Design review of a minibinder for a phage winged helix-turn-helix regulator

A phenylalanine on one of the target's helices stood at the centre of the binding site, with nonpolar side chains beside it and polar and charged ones around the rim. The target was a winged helix-turn-helix transcriptional regulator from an unclassified Caudoviricetes phage, possibly a single domain of it. All structures and binding outcomes here were computed, and none was measured.

Target sequence: MLLIDSSLAKIYTIQGTDGQSHKLNTIDKFIYQYLANSILDSESVSEKGISYDLGVSLGTVNNCIKKLVKVGFISKDRVKHKGQWKGTTYKVYDFLSLEGVEYFNLKGEQL

Starting binder, 69 residues: SKRLKKTLKKLIKAKKQGEKKAIKKVIRLVLSVLVKIDKNDDDDDGDDDEIADEILEVLIELWPIIRRS

Structure prediction before any mutation:
Amino acid sequence: MLLIDSSLAKIYTIQGTDGQSHKLNTIDKFIYQYLANSILDSESVSEKGISYDLGVSLGTVNNCIKKLVKVGFISKDRVKHKGQWKGTTYKVYDFLSLEGVEYFNLKGEQL
Amino acid sequence: SKRLKKTLKKLIKAKKQGEKKAIKKVIRLVLSVLVKIDKNDDDDDGDDDEIADEILEVLIELWPIIRRS
């Protein structure tokens, strides 16, 4: 069931190959794990569904998803019909498999 | 971080009692506290990392209750 390494919890910032740094908070990490588990269970996932399940605002969910896409932890594909949103699919990647990405703890020490 | 410790204790207590409605209520409280702490980064230290790690682990264990929406 659990695909994601436990060291995820110790990540404070992520530095990508472009030198950009991103802060990863506990809610970001939980949504990442939520998506990983949902895909294993073959359950459909939407931002509204996550918001309802967790009691977290839709805006917060959206921001977490955008961050996870930007750092490469997930990918998000939309299905459109004549310019209207029809559905979303997610792919979840193992953060330890990402190339050129560096992880730092709260003290600034590389993990 | 005193707030995070109290939140973790409530989460563990709710898990032990096993009542789904109470667990969902505490999970939502936990997440609301985490959102507020992220916005108010005034007193961030190493204790918060350890507490956040433990909170994340417990939330993952409660997955079946969270998903049953």

The starting design met the target with its second and third helices. Binder Leu31, Leu56, Leu59 and Ile66 surrounded the target's Phe30, Leu34 and Val35 lay against target Ile27, and Arg67 formed salt bridges with target Asp41 and Glu43. Each mutant carried replacements in the binder and was compared with the current lead, initially this design.

The first mutant was Asp49Tyr, at a third-helix position that rested on target Leu106. It was predicted to improve binding and became the current lead. The tyrosine kept that contact, packed on target Tyr12 and hydrogen bonded to the backbone of Ile11 and Tyr12, while binder Asp44 engaged target Tyr12 and Lys23. A long ring with a polar tip probably suited a patch offering both nonpolar surface and open backbone.

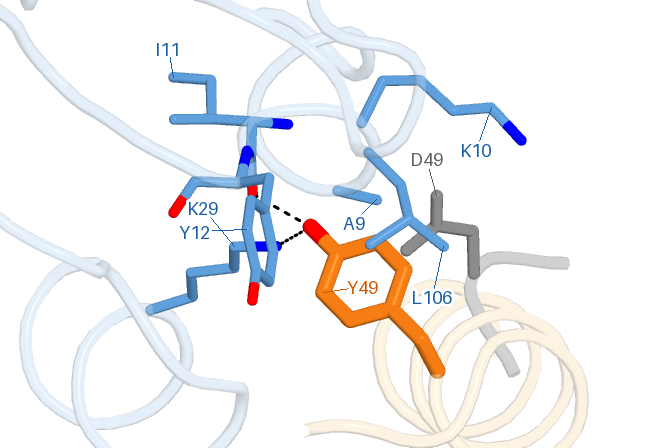
Asp49Tyr near target Ile11, Tyr12 and Leu106, with the old side chain gray, the new one orange and target residues blue. Throughout, dashed lines are the polar contacts of just the one model drawn; a bond that most other predictions lack is treated as absent in the text.

Leu34Lys and Asp44Thr came next, changing a second-helix leucine on target Thr26 and Ile27 and the loop aspartate that held Tyr12 and Lys23. The pair was expected to be a far weaker binder, and no reliable pose emerged. Either a charge on a nonpolar patch or the loss of a salt bridge could have been responsible.

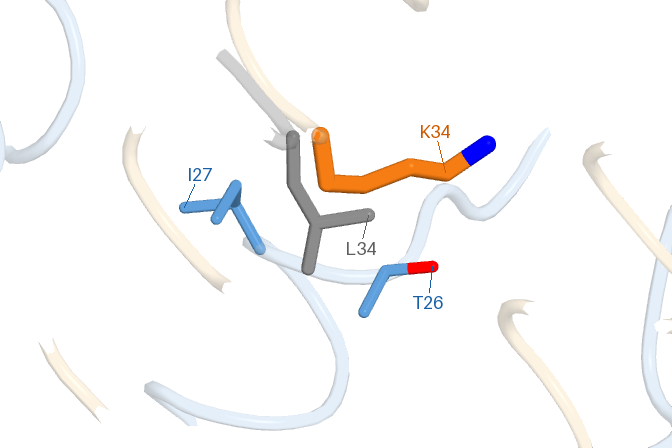
Leu34Lys beside target Thr26 and Ile27.

Leu31Tyr altered a residue nestled among target Ile27, Phe30, Leu54 and Val56, and Gly46Val one that only grazed target Leu106. Together they were predicted to impair binding severely, leaving the complex uncertain. The tyrosine may have been too large for the pocket, though the valine could also have contributed.

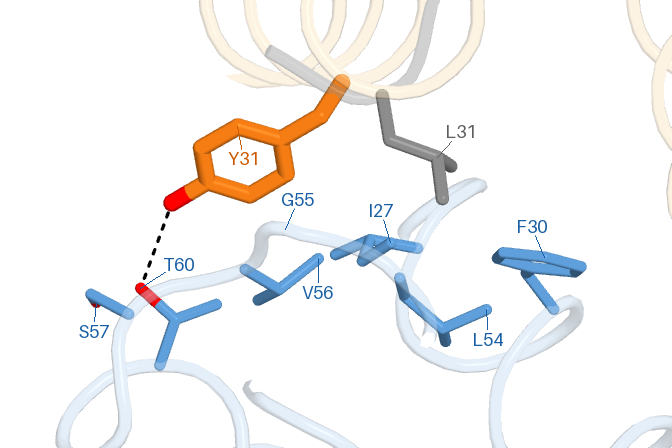
Leu31Tyr among target Ile27, Phe30, Leu54 and Val56.

Gly46Glu replaced the same third-helix glycine near target Leu106. This mutant was expected to be a stronger binder and took over as the current lead. The glutamate formed a salt bridge with target Lys107, the likely source of the gain. Binder Leu34 and Val35 meanwhile left target Ile27, and Val35 met Thr60.

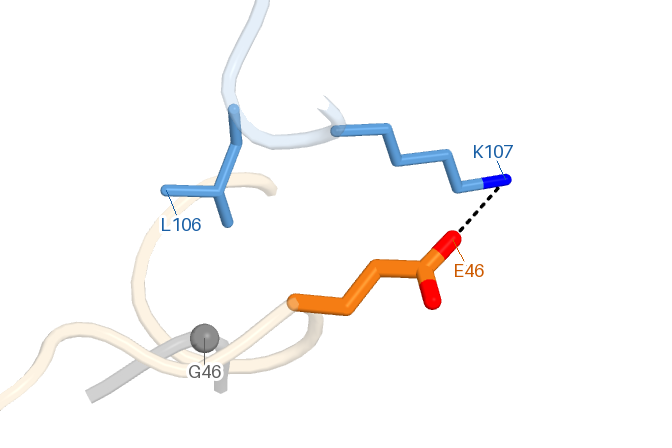
Gly46Glu near target Leu106 and Lys107.

Ile23Arg, at a second-helix position with no lasting target contact, was paired with Leu59Met, where the leucine lay on target Phe30. Predicted binding was greatly impaired, and the binder could not be placed with confidence. Arginine may have disturbed the binder's own packing, but this mutant did not separate the two effects.

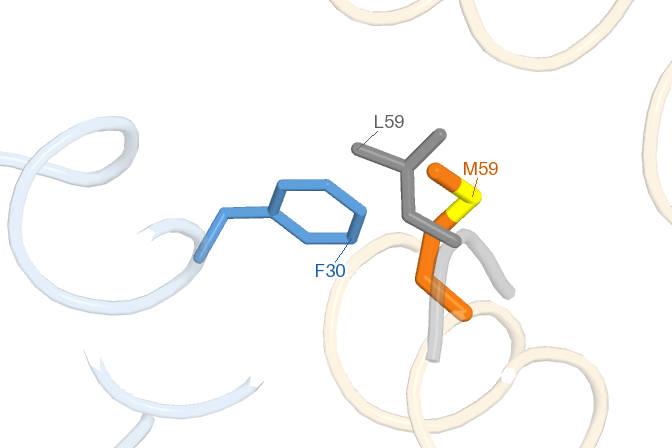
Leu59Met next to target Phe30.

Ile60Gln made a polar residue of a third-helix isoleucine resting on target Gln33. Predicted binding was essentially unchanged, so the current lead stayed. The glutamine hydrogen bonded to target Asn37 instead, apparently an even trade on this polar stretch.

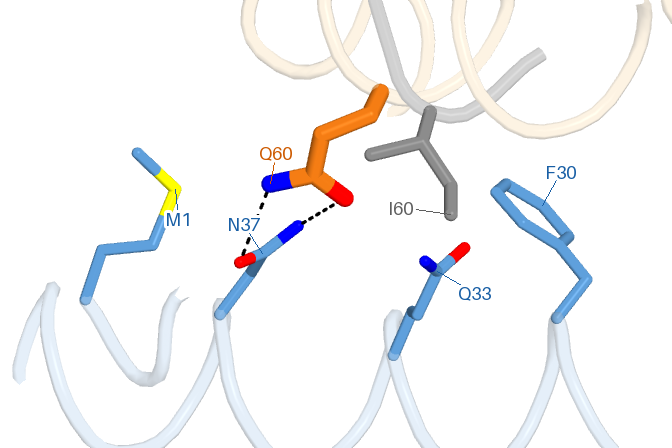
Ile60Gln near target Phe30, Gln33 and Asn37.

Asp44Asn removed the charge paired with target Lys23, while Leu59Lys put a charge where leucine touched target Phe30. The result was expected to be a much weaker binder and had no dependable pose. A broken salt bridge and a lysine in the nonpolar centre were both plausible causes.

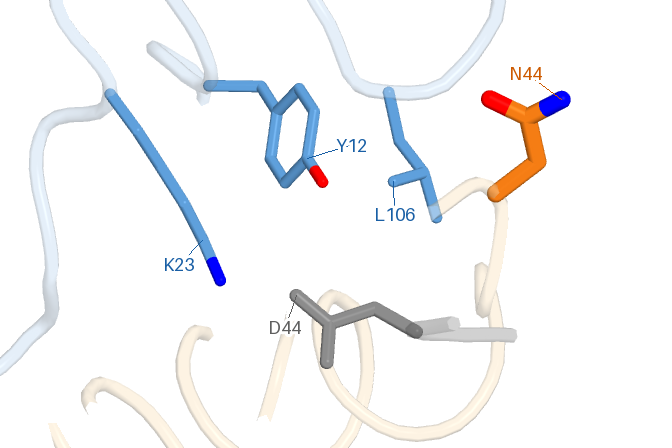
Asp44Asn near target Tyr12 and Lys23, with the mutant laid onto the earlier design's pose.

Leu59Val shortened the side chain lying against target Phe30. It was predicted to impair binding and was dropped. Valine still touched the ring, but binder Val35 lost target Thr60. Valine's shorter reach and poorer fit to a helix may have loosened the packing.

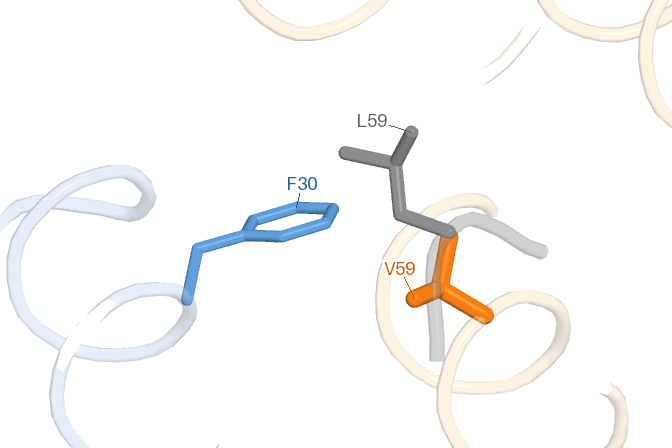
Leu59Val against target Phe30.

Ala52Val enlarged a third-helix residue that just brushed target Thr26. A weaker binder was expected from this change. The valine packed on Thr26, and some neighbouring contacts formed, but binder Arg28, Leu31 and Val35 lost contacts with target Asp53, Val56 and Thr60, respectively. The added bulk seemingly nudged the second helix off that part of the site.

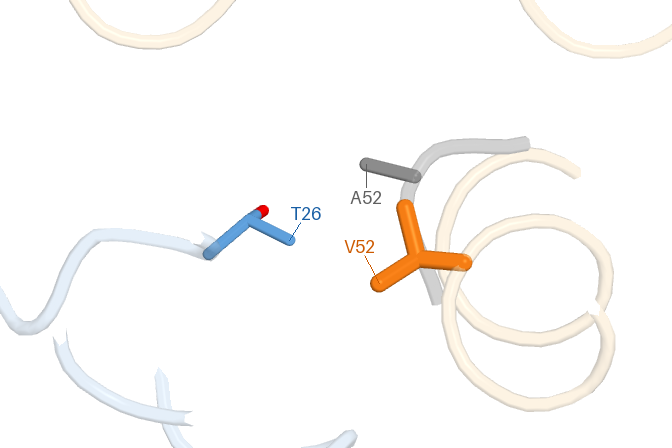
Ala52Val beside target Thr26.

Tyr49Leu replaced the tyrosine bonded to the backbone of target Lys10 and Ile11, and Leu56Ala trimmed a leucine touching target Ala9, Thr26, Lys29 and Phe30. The combination was predicted to impair binding. Leu49 kept only Tyr12, Ala56 kept only Ala9 and Thr26, and the pose shifted, breaking the salt bridge from binder Glu46 to target Lys107. Lost hydrogen bonds and lost packing may each have played a part.

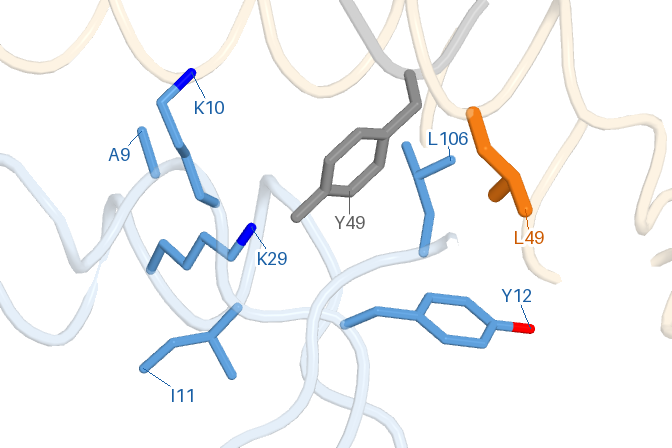
Tyr49Leu near target Lys10, Ile11, Tyr12 and Leu106.

Pro64Gln and Ile65Ala changed third-helix residues that had no steady hold on the target. This mutant was expected to be a stronger binder, and both replacements entered the current lead. Gln64 packed on target Asn37, Ala65 stayed clear, and binder Leu34 and Val35 returned to target Ile27. Removing a proline may have steadied the helix, although neither replacement was tested alone.

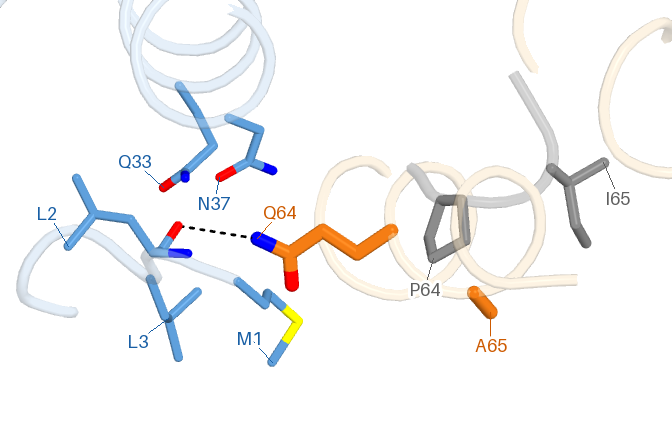
Pro64Gln and Ile65Ala, with target Gln33 and Asn37 nearby.

Arg67Lys changed the residue near the binder's end that lay on target Asn37 and paired with Asp41 and Glu43. Predicted binding was about the same, and arginine was retained. Lysine kept only the bridge to Glu43, suggesting that the other contacts added little.

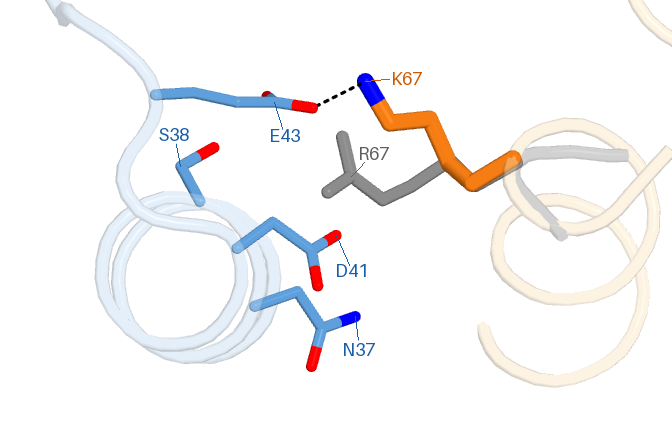
Arg67Lys near target Asn37, Asp41 and Glu43.

Val35Glu, where the valine lay on target Ile27, was combined with Leu59Met at the contact with target Phe30. They were predicted to improve binding and were carried forward. Glu35 packed on target Val56 and Thr60 and hydrogen bonded to Thr60 and to the side chain and backbone of Ser57. Met59 stayed on Phe30, which binder Ile27 now also reached. The hydrogen bonds offered the likeliest explanation, though the credit could not be divided. Methionine was evidently tolerated here, which pointed to Ile23Arg as the trouble in the earlier pairing.

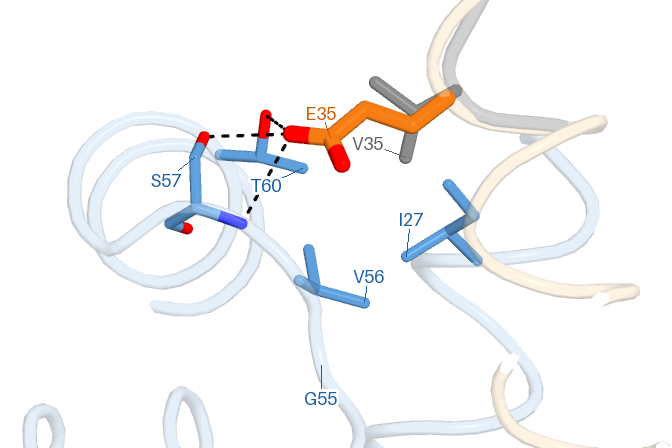
Val35Glu near target Ile27, Val56, Ser57 and Thr60.

Lys9Ala, at a first-helix position without steady target contact, accompanied Arg67Lys, again at the arginine facing target Asp41 and Glu43. The mutant was expected to bind about as well as the current lead and was not kept. Ala9 stayed off the target, and Lys67 again held only Glu43.

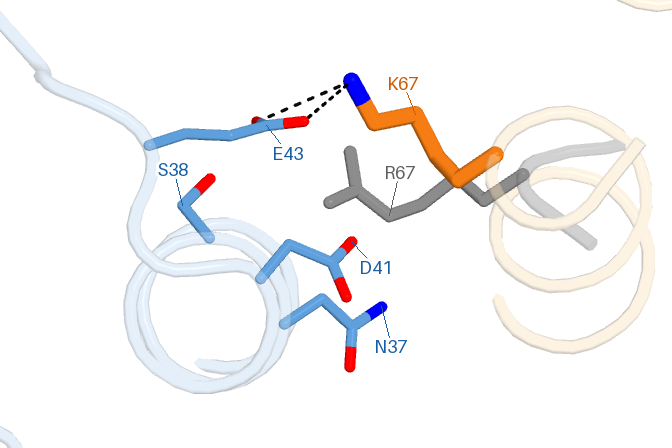
Arg67Lys facing target Asp41 and Glu43.

Leu56Ala was then made alone, cutting back the leucine set among target Ala9, Thr26, Lys29 and Phe30. It was predicted to impair binding sharply. Alanine reached neither Lys29 nor Phe30, and despite some new contacts elsewhere, binder Asp44 lost target Tyr12 and Lys23 while Tyr49 lost its bond to Lys10. The leucine probably both filled the centre and held the neighbouring contacts in position.

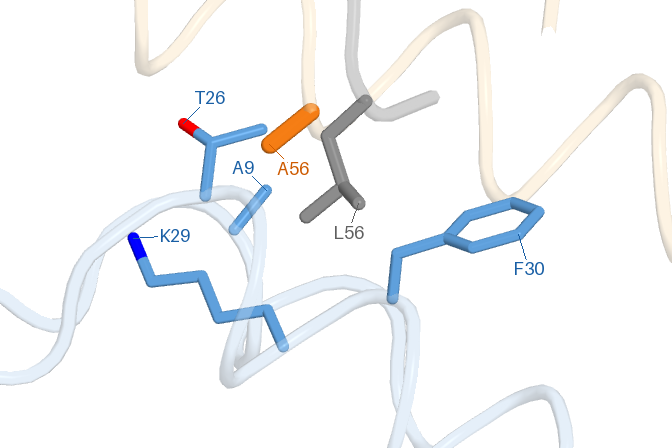
Leu56Ala among target Ala9, Thr26, Lys29 and Phe30.

Arg67Gln neutralized the residue paired with target Asp41 and Glu43. It made no appreciable difference to predicted binding and was not adopted. Glutamine had no lasting target contact, so these salt bridges appeared dispensable, perhaps because water competes well at the rim.

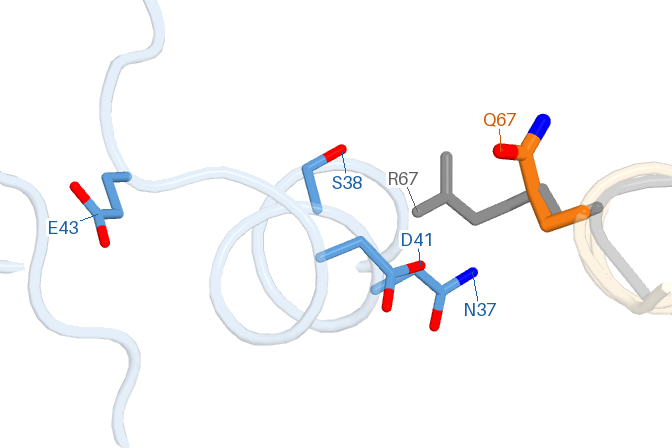
Arg67Gln near target Asn37, Asp41 and Glu43.

Lys21Asp and Lys36Tyr replaced second-helix lysines that had no steady target contacts. The mutant was expected to be a weaker binder and was set aside. Neither new residue engaged the target, so the contacts did not explain the loss.

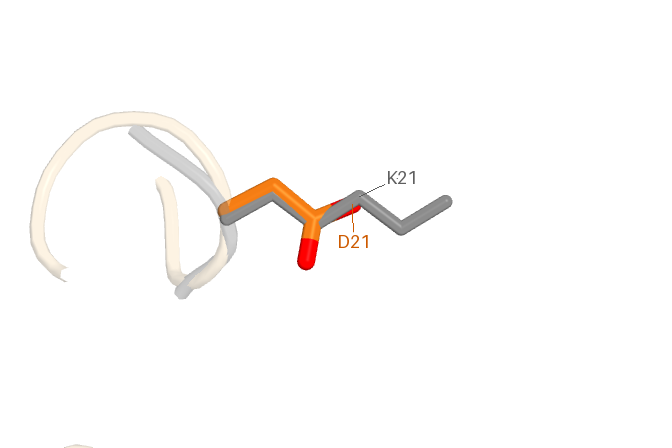
Lys21Asp, with no target residue close enough to be drawn.

The best design overall carried Val35Glu, Gly46Glu, Asp49Tyr, Leu59Met, Pro64Gln and Ile65Ala. It was expected to be a far stronger binder than the start, and its interface was predicted with confidence.

Final sequence: SKRLKKTLKKLIKAKKQGEKKAIKKVIRLVLSVLEKIDKNDDDDDEDDYEIADEILEVMIELWQAIRRS

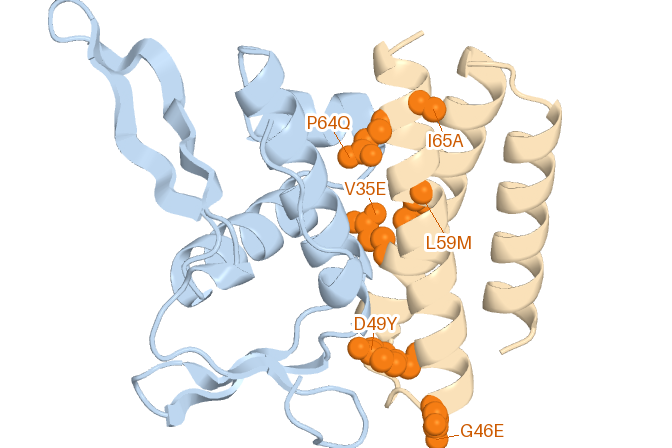
The whole final complex, with the target pale blue, the binder pale orange and side chains that differ from the start as orange spheres.

The predictions favored a snug nonpolar core around target Phe30, with leucine at binder position 56 and leucine or methionine at 59. Binder Leu31, Leu34, Ile27 and Trp63 completed that core, though none was varied alone. Around it, they favored polar groups with specific partners: Tyr49 for the target backbone from Lys10 to Tyr12, Glu46 for target Lys107 and, on the evidence of a paired replacement, Glu35 for target Ser57 and Thr60. The better designs also kept Asp44 by target Lys23 and lost the proline in the third helix. Binder positions 60 and 67 tolerated glutamine.

The predictions argued against shortening the side chains at binder positions 56 and 59 or enlarging Ala52. Charges at 23, 34 or 59, tyrosine at 31 and a neutral residue at 44 all appeared in paired mutants that lost their pose, so each deserved caution without being individually to blame.